A minibinder for a Flavobacteriales PD-(D/E)XK endonuclease-like domain

The surface covered by the binder comprised helices and loops of a PD-(D/E)XK endonuclease-like domain-containing protein from unclassified Flavobacteriales, where charged side chains lay among aromatic and aliphatic ones. The binder was a helical protein of 83 residues. All structures and binding effects described here were computed, and none was measured.

Target sequence: MYQSIIDKHNLISLDEESHTYTLRGSNAIFTSVTQFISNFFEPFDEYEIAKKLTKHPKYQGKNIEDILLDWKQRRDRGTVVHKQIENFIINMKNQYETNTNETLDLKSKQGIQFLKESYYQKPDKKNTHLIFPEVKIISEKLKLAGTIDLLIYNKNKNQISLVDWKTNKEIKTSENAYRHGIKGTPAEKIYDCSFERYSLQLSMYKHLLENYYHISVNGLYIVHLKETEFKVMPCQCQSIHIINMLQYTQLEKK

Starting binder sequence: NKELKEIFLDMLLEVMSAKSEEEIEKVLDEYLKEAKKYGDKDEVLKGYSVIYDILVEVLDDDEEEKYKDYKKQFKKHREELNS

Folding the sequences together gives this model.
């Protein structure tokens, strides 16, 4: 069951700079799951905000492009963290010692600690669970593709859990959100906040895995990685919203 | 709402300059009064929420208390607007 995911993953390529997914043997254009979800919410105008920030003493001597670059570099830190956690998982599978000369980001150390506490240091889990980092999935029918940060397969139950690493300073929940998705769309009653967007993303991955790969997904988790701790945040599946979005865009029929 | 957007962007700069929880409270009280002239309850709350997201991104790691103080004042104003 899980082998079909891995076989398909090996046919999918991602150009991270353009966020473009390609499938070997296909000329189809794929929309990323992240972009599909974001299309239901108002865009954030980084340029106008950066322009305003140039008027503040904190940014003395910086132009708009300097501020935008700084924000890109913060996003690049997240990419480094994902890669370092991926390398750790690969090394554990190959039974290599962790002899890398690479200095681990403090947030990567927290992700590795989560993996140790939840799986590698639990005898009942390390022998029954397979862990796959950075798994690409795709639906040719829907023209959607995405990358799952961590896929955990339970051999005994033939079920999958999904984990998404988040390195943000703060994960805003609906408790503090007052924006909603675009009026007139399926998202108009959904709070526009980090937790809701990540929950929708994971719910789409679940939808793809269950309906196009035919594998059951039992758990959806966000793991918030800080420098000194991690927090596991279980997500409720948003299947109804995902279905409504796919129908609204006419990618799936009732 | 162009006027409301400018009010909140001006508020952003003043919150970034604030040096205490009292200064943040004063800034938010002042800008709530001004924002109410140009937007309804939902629009004003949306503006506070957008500015919070920006503050989390622009404040340094040693300024964490500032966006937490902002969040505290935001919850207070939300309760006032909802009553």
């Amino acid at each position: 069951m899980y082998q079909s995911i891995i076989d398909k993953h090996n046919l999918i390529s991602l150009d991270e700079e353009s966020h473009t997914y390609t499938l070997r043997g296909s000329n189809a254009i794929f929309t990323s799951v992240t972009q599909f979800i974001s299309n239901f919410f108002e865009p954030f105008d980084e340029y106008e905000i950066a322009k305003k920030l140039t008027k503040h003493p904190k940014y003395q001597g910086k132009n708009i492009e300097d501020i935008l670059l700084d924000w890109k570099q913060r996003r690049d830190r997240g990419t480094v963290v994902h890669k370092q956690i991926e390398n750790f998982i690969i090394n554990m599978k190959n039974q290599y010692e962790t002899n890398t000369n690479e200095t681990l980001d403090l947030k990567s150390k927290q992700g590795i600690q989560f993996l140790k506490e939840s799986y590698y240091q639990k005898p009942d889990k390390k022998n029954t669970h397979l862990i796959f980092p950075e798994v690409k999935i795709i639906s040719e029918k829907l023209k959607l593709a995405g990358t799952i940060d961590l896929l955990i397969y339970n051999k005994n139950k033939n079920q999958i859990s999904l984990v998404d690493w988040k390195t943000n300073k703060e994960i805003k929940t609906s408790e503090n959100a007052y924006r909603h998705g675009i009026k007139g769309t399926p998202a108009e009653k959904i709070y526009d906040c980090s937790f809701e967007r990540y929950s929708l993303q994971l719910s789409m991955y679940k939808h793809l895995l269950e309906n196009y790969y035919h594998i059951s997904v039992n758990g959806l988790y966000i793991v918030h990685l800080k420098e000194t701790e991690f927090k596991v945040m279980p997500c409720q599946c948003q299947s109804i919203h995902i279905i409504n979005m796919l129908q609204y865009t006419q990618l799936e029929k009732k | 709402n162009k006027e409301l957007k400018e009010i909140f962007l001006d508020m952003l700069l003043e919150v970034m300059s604030a040096k205490s929880e009292e200064e943040i409270e004063k800034v938010l009280d002042e800008y709530l009064k001004e924002a109410k002239k140009y937007g309804d309850k939902d629009e004003v709350l949306k503006g506070y929420s957008v500015i919070y997201d920006i503050l989390v991104e622009v404040l340094d790691d040693d300024e964490e208390e500032k966006y937490k103080d902002y969040k505290k004042q935001f919850k207070k104003h939300r309760e006032e607007l909802n009553s």

In the starting model, binder helix 1 lay along target E48, K52, L53 and H56. Helix 3 reached target F44, I49, K172 and R179, the following loop approached target K58 and K169, and helix 4 met target Y178. Each mutant carried replacements in the binder and was compared with the working design, the best so far, which was initially the starting sequence.

K5N+L9A was predicted to bind much worse. Binder K5 had formed a salt bridge with target E48, whereas the neutral asparagine only grazed target K52. Alanine at position 9 still touched K52, but binder D10 and L13 lost their contacts with it. Shortening both side chains probably loosened this part of helix 1.

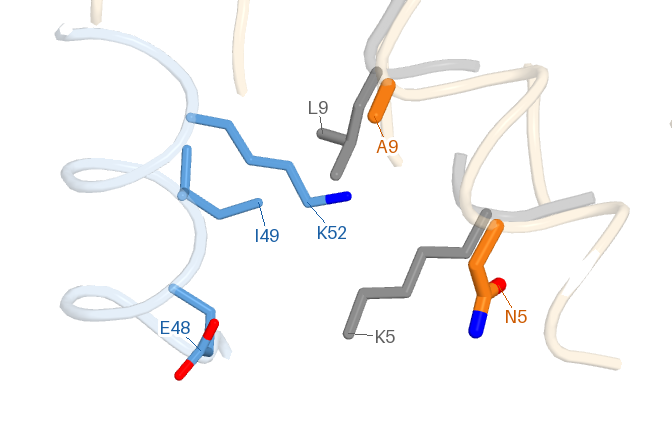
K5N+L9A near target E48, I49 and K52, with old side chains in gray, new ones in orange and target residues in blue. Here and below, any dashes link polar atoms that lie close in one sampled model; the text counts only contacts that most of the models share.

With M16F+D61I, computed binding went down sharply. Binder M16 had rested against target L53, H56 and Y59, while D61 lay near the like-charged target E227. The mutant could not be placed reliably on the target. A rigid ring may have fitted less well than flexible methionine, but neither replacement was tested alone.

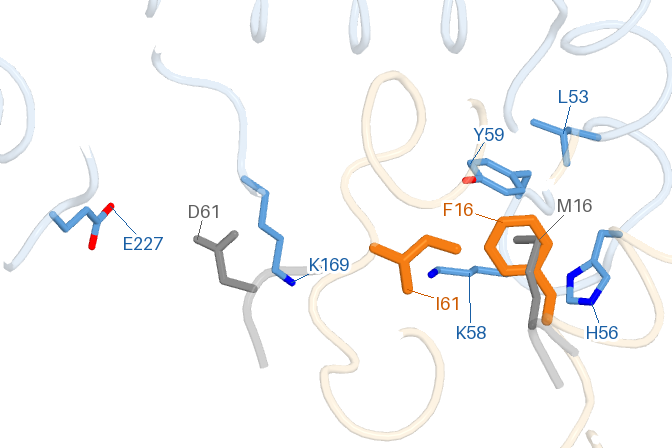
M16F+D61I with target L53, H56, K58, Y59, K169 and E227.

V50G+F74M was predicted to be tolerated, without a gain, and was not kept. Binder V50 had only brushed target F44 and R179, so glycine gave up little. Methionine took over the packing of binder F74 against target Y178, suggesting that this contact did not require a ring.

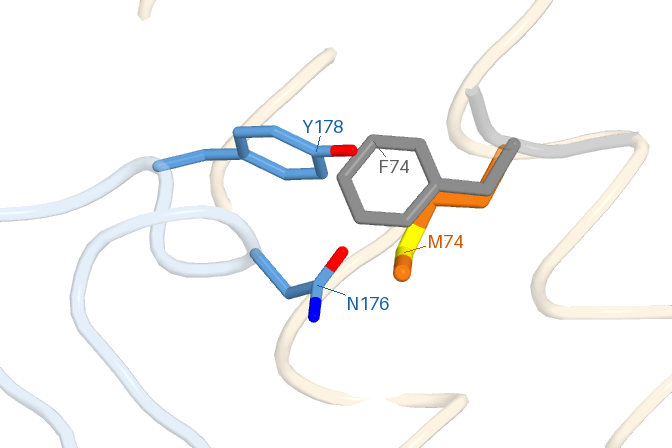
F74M beside target N176 and Y178.

For L13Y+D53F, the modelled interface deteriorated severely, and the binder's position became uncertain. Binder L13 had nestled against target K52, L53 and H56, and binder D53 had formed salt bridges with target K172 and R179. Phenylalanine could not supply that charge, and tyrosine may have been too bulky for the leucine site.

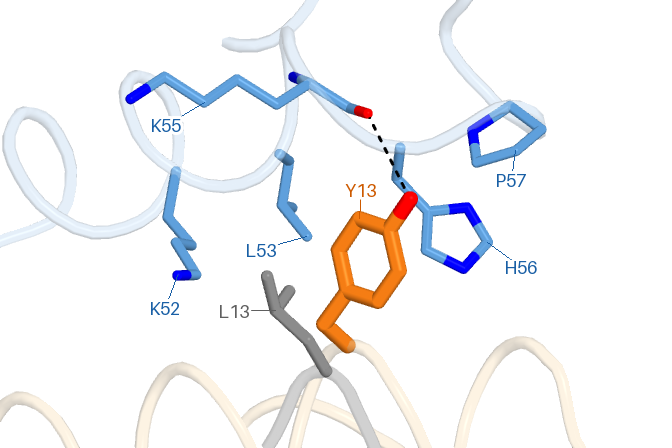
L13Y among target K52, L53, K55, H56 and P57.

L13F+D53A was also predicted to be highly damaging, although a pose was obtained. Phenylalanine retained contact with target K52 and H56 but met K55 in place of L53. Alanine scarcely reached target K172, and the salt bridges at position 53 disappeared. Either the altered packing or the missing charge could have been responsible.

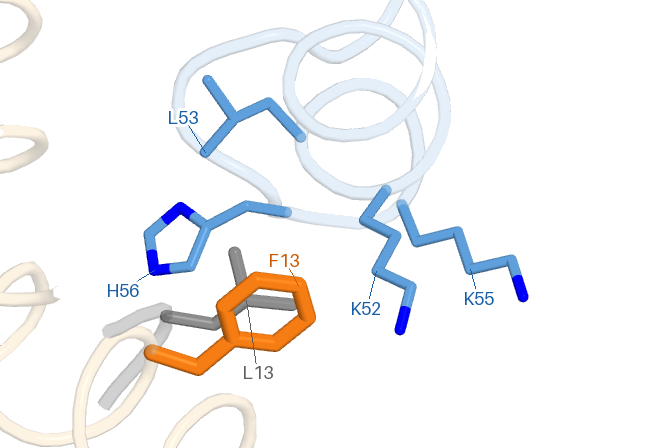
L13F among target K52, L53, K55 and H56.

L12K+D60S greatly reduced predicted binding and left no dependable model of the complex. Binder L12 had lightly touched target L53, and D60 had paired with target K58. The mutant put a positive charge near a hydrophobic residue and removed an acid from a basic neighbourhood, both plausibly unfavorable.

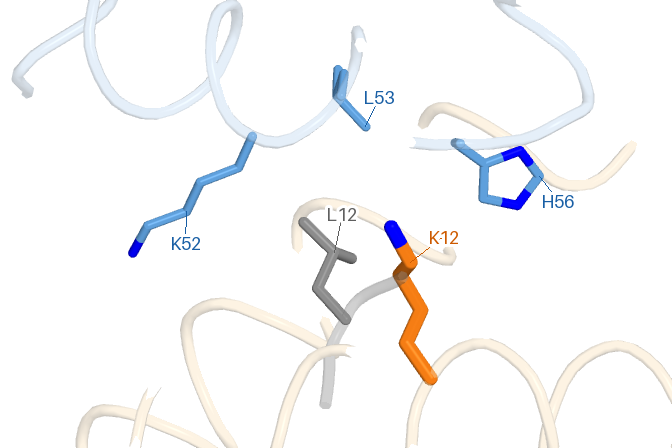
L12K near target K52, L53 and H56.

After L45M+S49G, predicted binding was essentially unchanged, and the starting sequence remained the working design. Glycine lost the hydrogen bond from binder S49 to target K172. Methionine lay more fully against target Y178 than leucine had, and binder Y48 and Y52 also reached that ring, so added packing may have offset the loss.

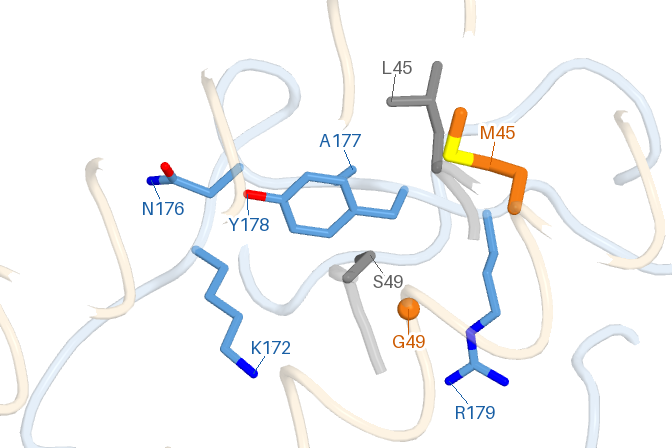
L45M+S49G near target K172, N176, A177, Y178 and R179.

D10R+D60L was predicted to bind far worse, with no reliable placement. Binder D10 and D60 had formed salt bridges with target K52 and K58, respectively. Arginine would set a positive charge opposite one lysine, and leucine would leave the other without its acidic partner.

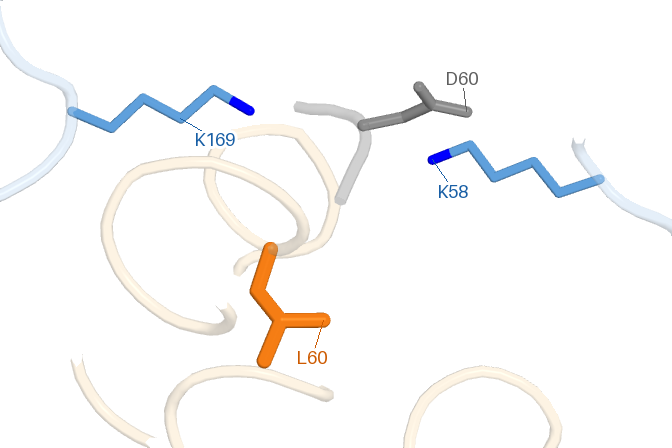
D60L near target K58 and K169, with the mutant superimposed on the earlier design's pose.

K5F+L13Q lowered computed binding substantially. Phenylalanine lay against target E48 but could not replace the salt bridge. Glutamine hydrogen-bonded to the backbone of target K52 and stayed against H56, yet lost L53, and the bridge from binder D60 to target K58 also went. Like phenylalanine before it, glutamine at position 13 missed L53, hinting that leucine's nonpolar fit there mattered.

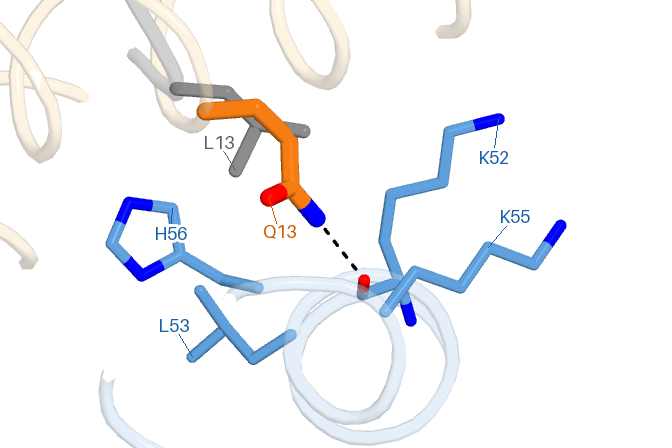
L13Q among target K52, L53, K55 and H56.

With S17R+D53N, the modelled interface deteriorated markedly and no trustworthy pose emerged. Binder S17 had hydrogen-bonded to target H56, a role for which arginine may have been too long. Asparagine preserved the size of binder D53 but not its charge, again consistent with a need for an acid facing target K172 and R179.

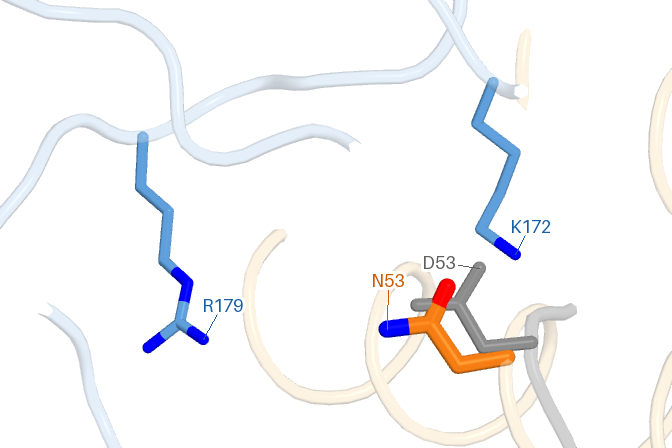
D53N facing target K172 and R179.

L13R+Y52R was predicted to be strongly damaging. Binder Y52 had only skimmed target E170 and K172, while L13 had been well seated on the target helix. The mutant's position was unresolved, so its contacts offered no explanation, though both arginines would have added positive charge near target lysines.

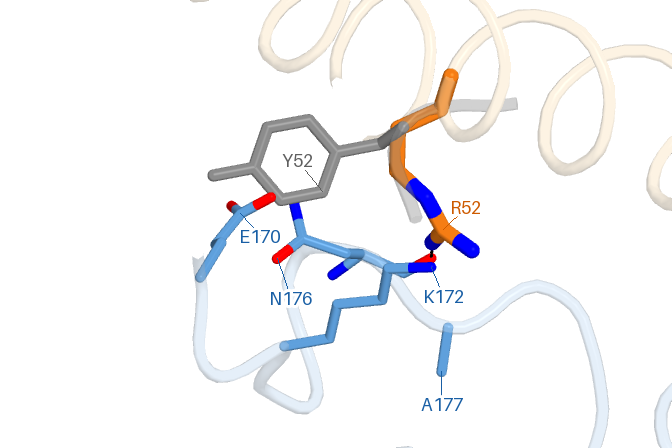
Y52R near target E170, K172, N176 and A177.

D10E+F74E left predicted binding about the same and was not adopted. The longer glutamate at position 10 preserved the salt bridge to target K52 and also lay against that side chain. Glutamate at position 74 gave up the contact with target Y178, suggesting that binder F74 had contributed little.

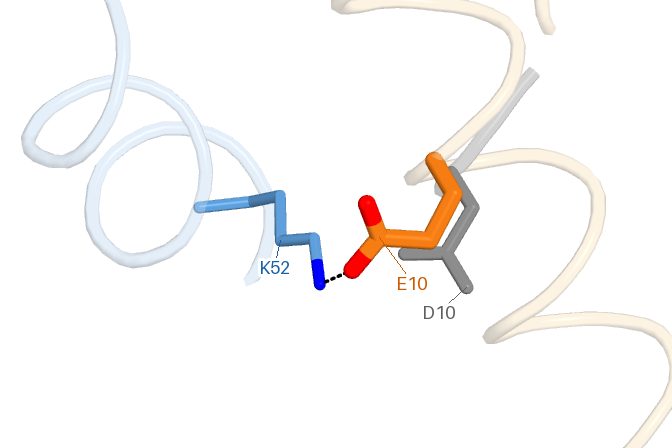
D10E beside target K52.

S49D+V58L was predicted to be advantageous and became the working design. Serine had hydrogen-bonded to target K172, whereas aspartate formed salt bridges with K172 and R179 and accepted hydrogen bonds from the backbone of target Y178 and R179. Valine had made a backbone hydrogen bond with target K58; leucine instead packed against target L53 and W71, with a backbone hydrogen bond to target R74. Binder D60 also gained a salt bridge to R74. Both an acid in a basic site and a longer nonpolar side chain in a hydrophobic one could have helped, and their effects were not separated.

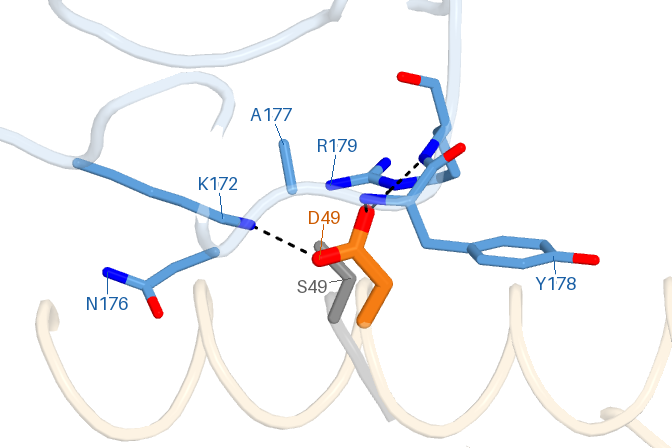
S49D with target K172, N176, A177, Y178 and R179.

When K46L+V56A was added to this design, computed binding went down, and the pair was dropped. Binder K46 had lain against target Y178 and R179, but leucine kept only R179. Alanine made only a faint contact with target K169, losing the backbone hydrogen bond seen with valine. Binder D42 also stopped packing on Y178, so the decline may have reflected several small losses.

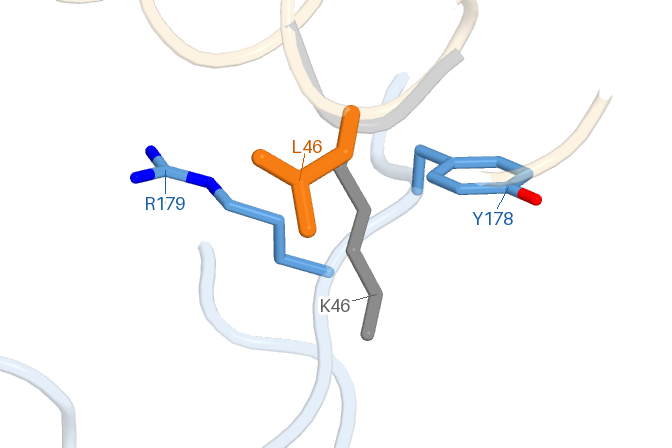
K46L beside target Y178 and R179.

E25I+L45I made no appreciable difference to predicted binding and was set aside. Position 25, in helix 2, had no consistent target contact with either side chain. Isoleucine, like binder L45, rested on target Y178. Binder D42 and K46 lost their contacts with that tyrosine at no evident cost, which suggested that these were dispensable.

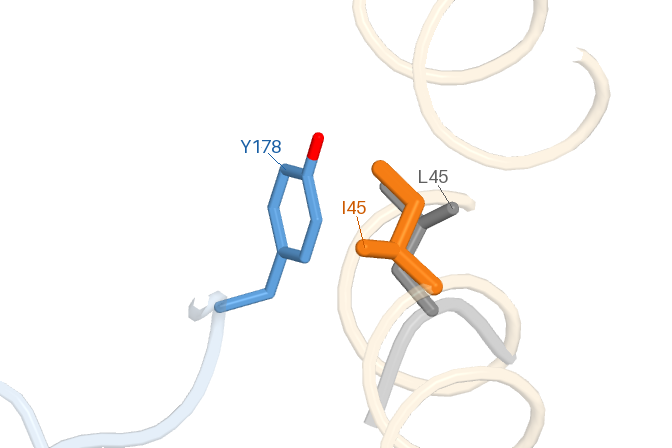
L45I beside target Y178.

L45F+V56D was predicted to be tolerated, leaving the working design as it was. Phenylalanine was another hydrophobic side chain able to lie against target Y178. Aspartate, unlike alanine, retained the backbone hydrogen bond to target K169, and it added a hydrogen bond to target N168. Binder K5 exchanged target E48 for target D45 as its salt-bridge partner.

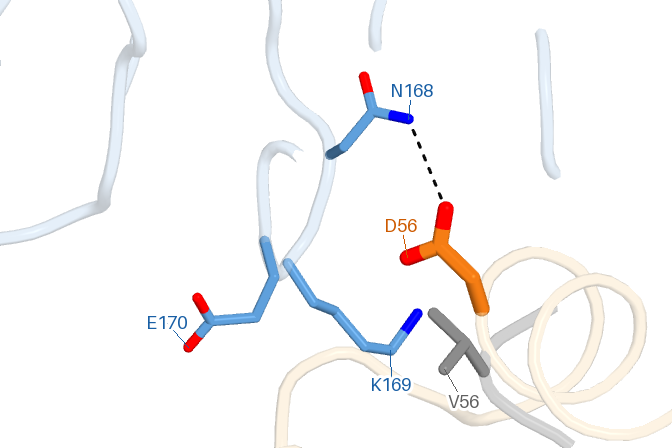
V56D near target N168, K169 and E170.

With E57M+R78L, predicted binding was improved, and both replacements were carried forward. Binder E57 had been only loosely associated with target R74 and K169. Methionine packed against target F44 and W71 and made a backbone hydrogen bond to R74. Leucine at position 78 stayed against target Y178 but lost arginine's hydrogen bond to the backbone of target A177, while binder N82 joined the packing on Y178. Covering the aromatic patch with a flexible nonpolar side chain was a plausible source of the gain, although E57M was not tested alone.

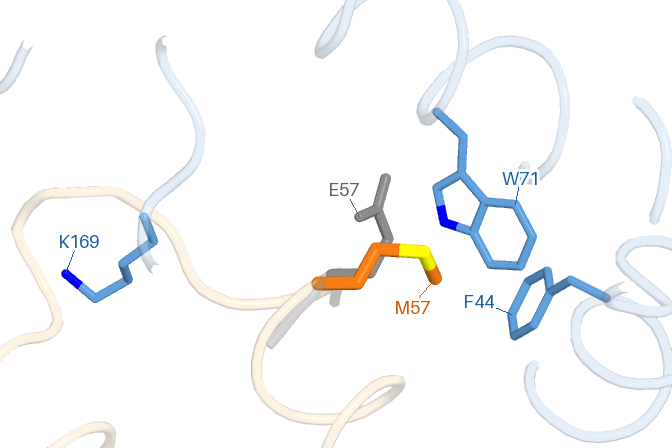
E57M with target F44, W71 and K169.

The best design overall was S49D+E57M+V58L+R78L. It was predicted to bind far better than the starting sequence, and its interface was modelled with confidence.

Final binder sequence: NKELKEIFLDMLLEVMSAKSEEEIEKVLDEYLKEAKKYGDKDEVLKGYDVIYDILVMLLDDDEEEKYKDYKKQFKKHLEELNS

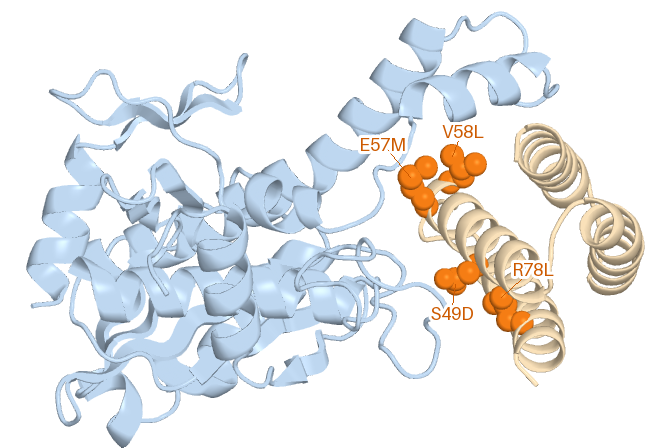
The final complex, with the target in pale blue, the binder in pale orange and side chains that differ from the start as orange spheres.

Because every mutant carried paired replacements, the preferences at single positions remained inferences. The predictions favored a binder with acids opposite the target's basic residues: D49 and D53 facing K172 and R179, aspartate or glutamate at position 10 facing K52, and D60 facing R74. They also favored nonpolar side chains in helix 3, with binder I54, M57 and L58 covering target F44, I49, L53 and W71. In helix 1, they favored keeping K5 opposite target E48, L9, L13 and M16 along the target surface from K52 to H56, and S17 within hydrogen-bonding reach of H56.

Around target Y178 the models were more permissive, accepting several hydrophobic side chains at binder position 45 and even an acid at position 74. The changes to avoid, on these predictions, were removing the negative charge at binder positions 53 or 60, placing new positive charges near target lysines, and exchanging L13 for an aromatic or polar residue.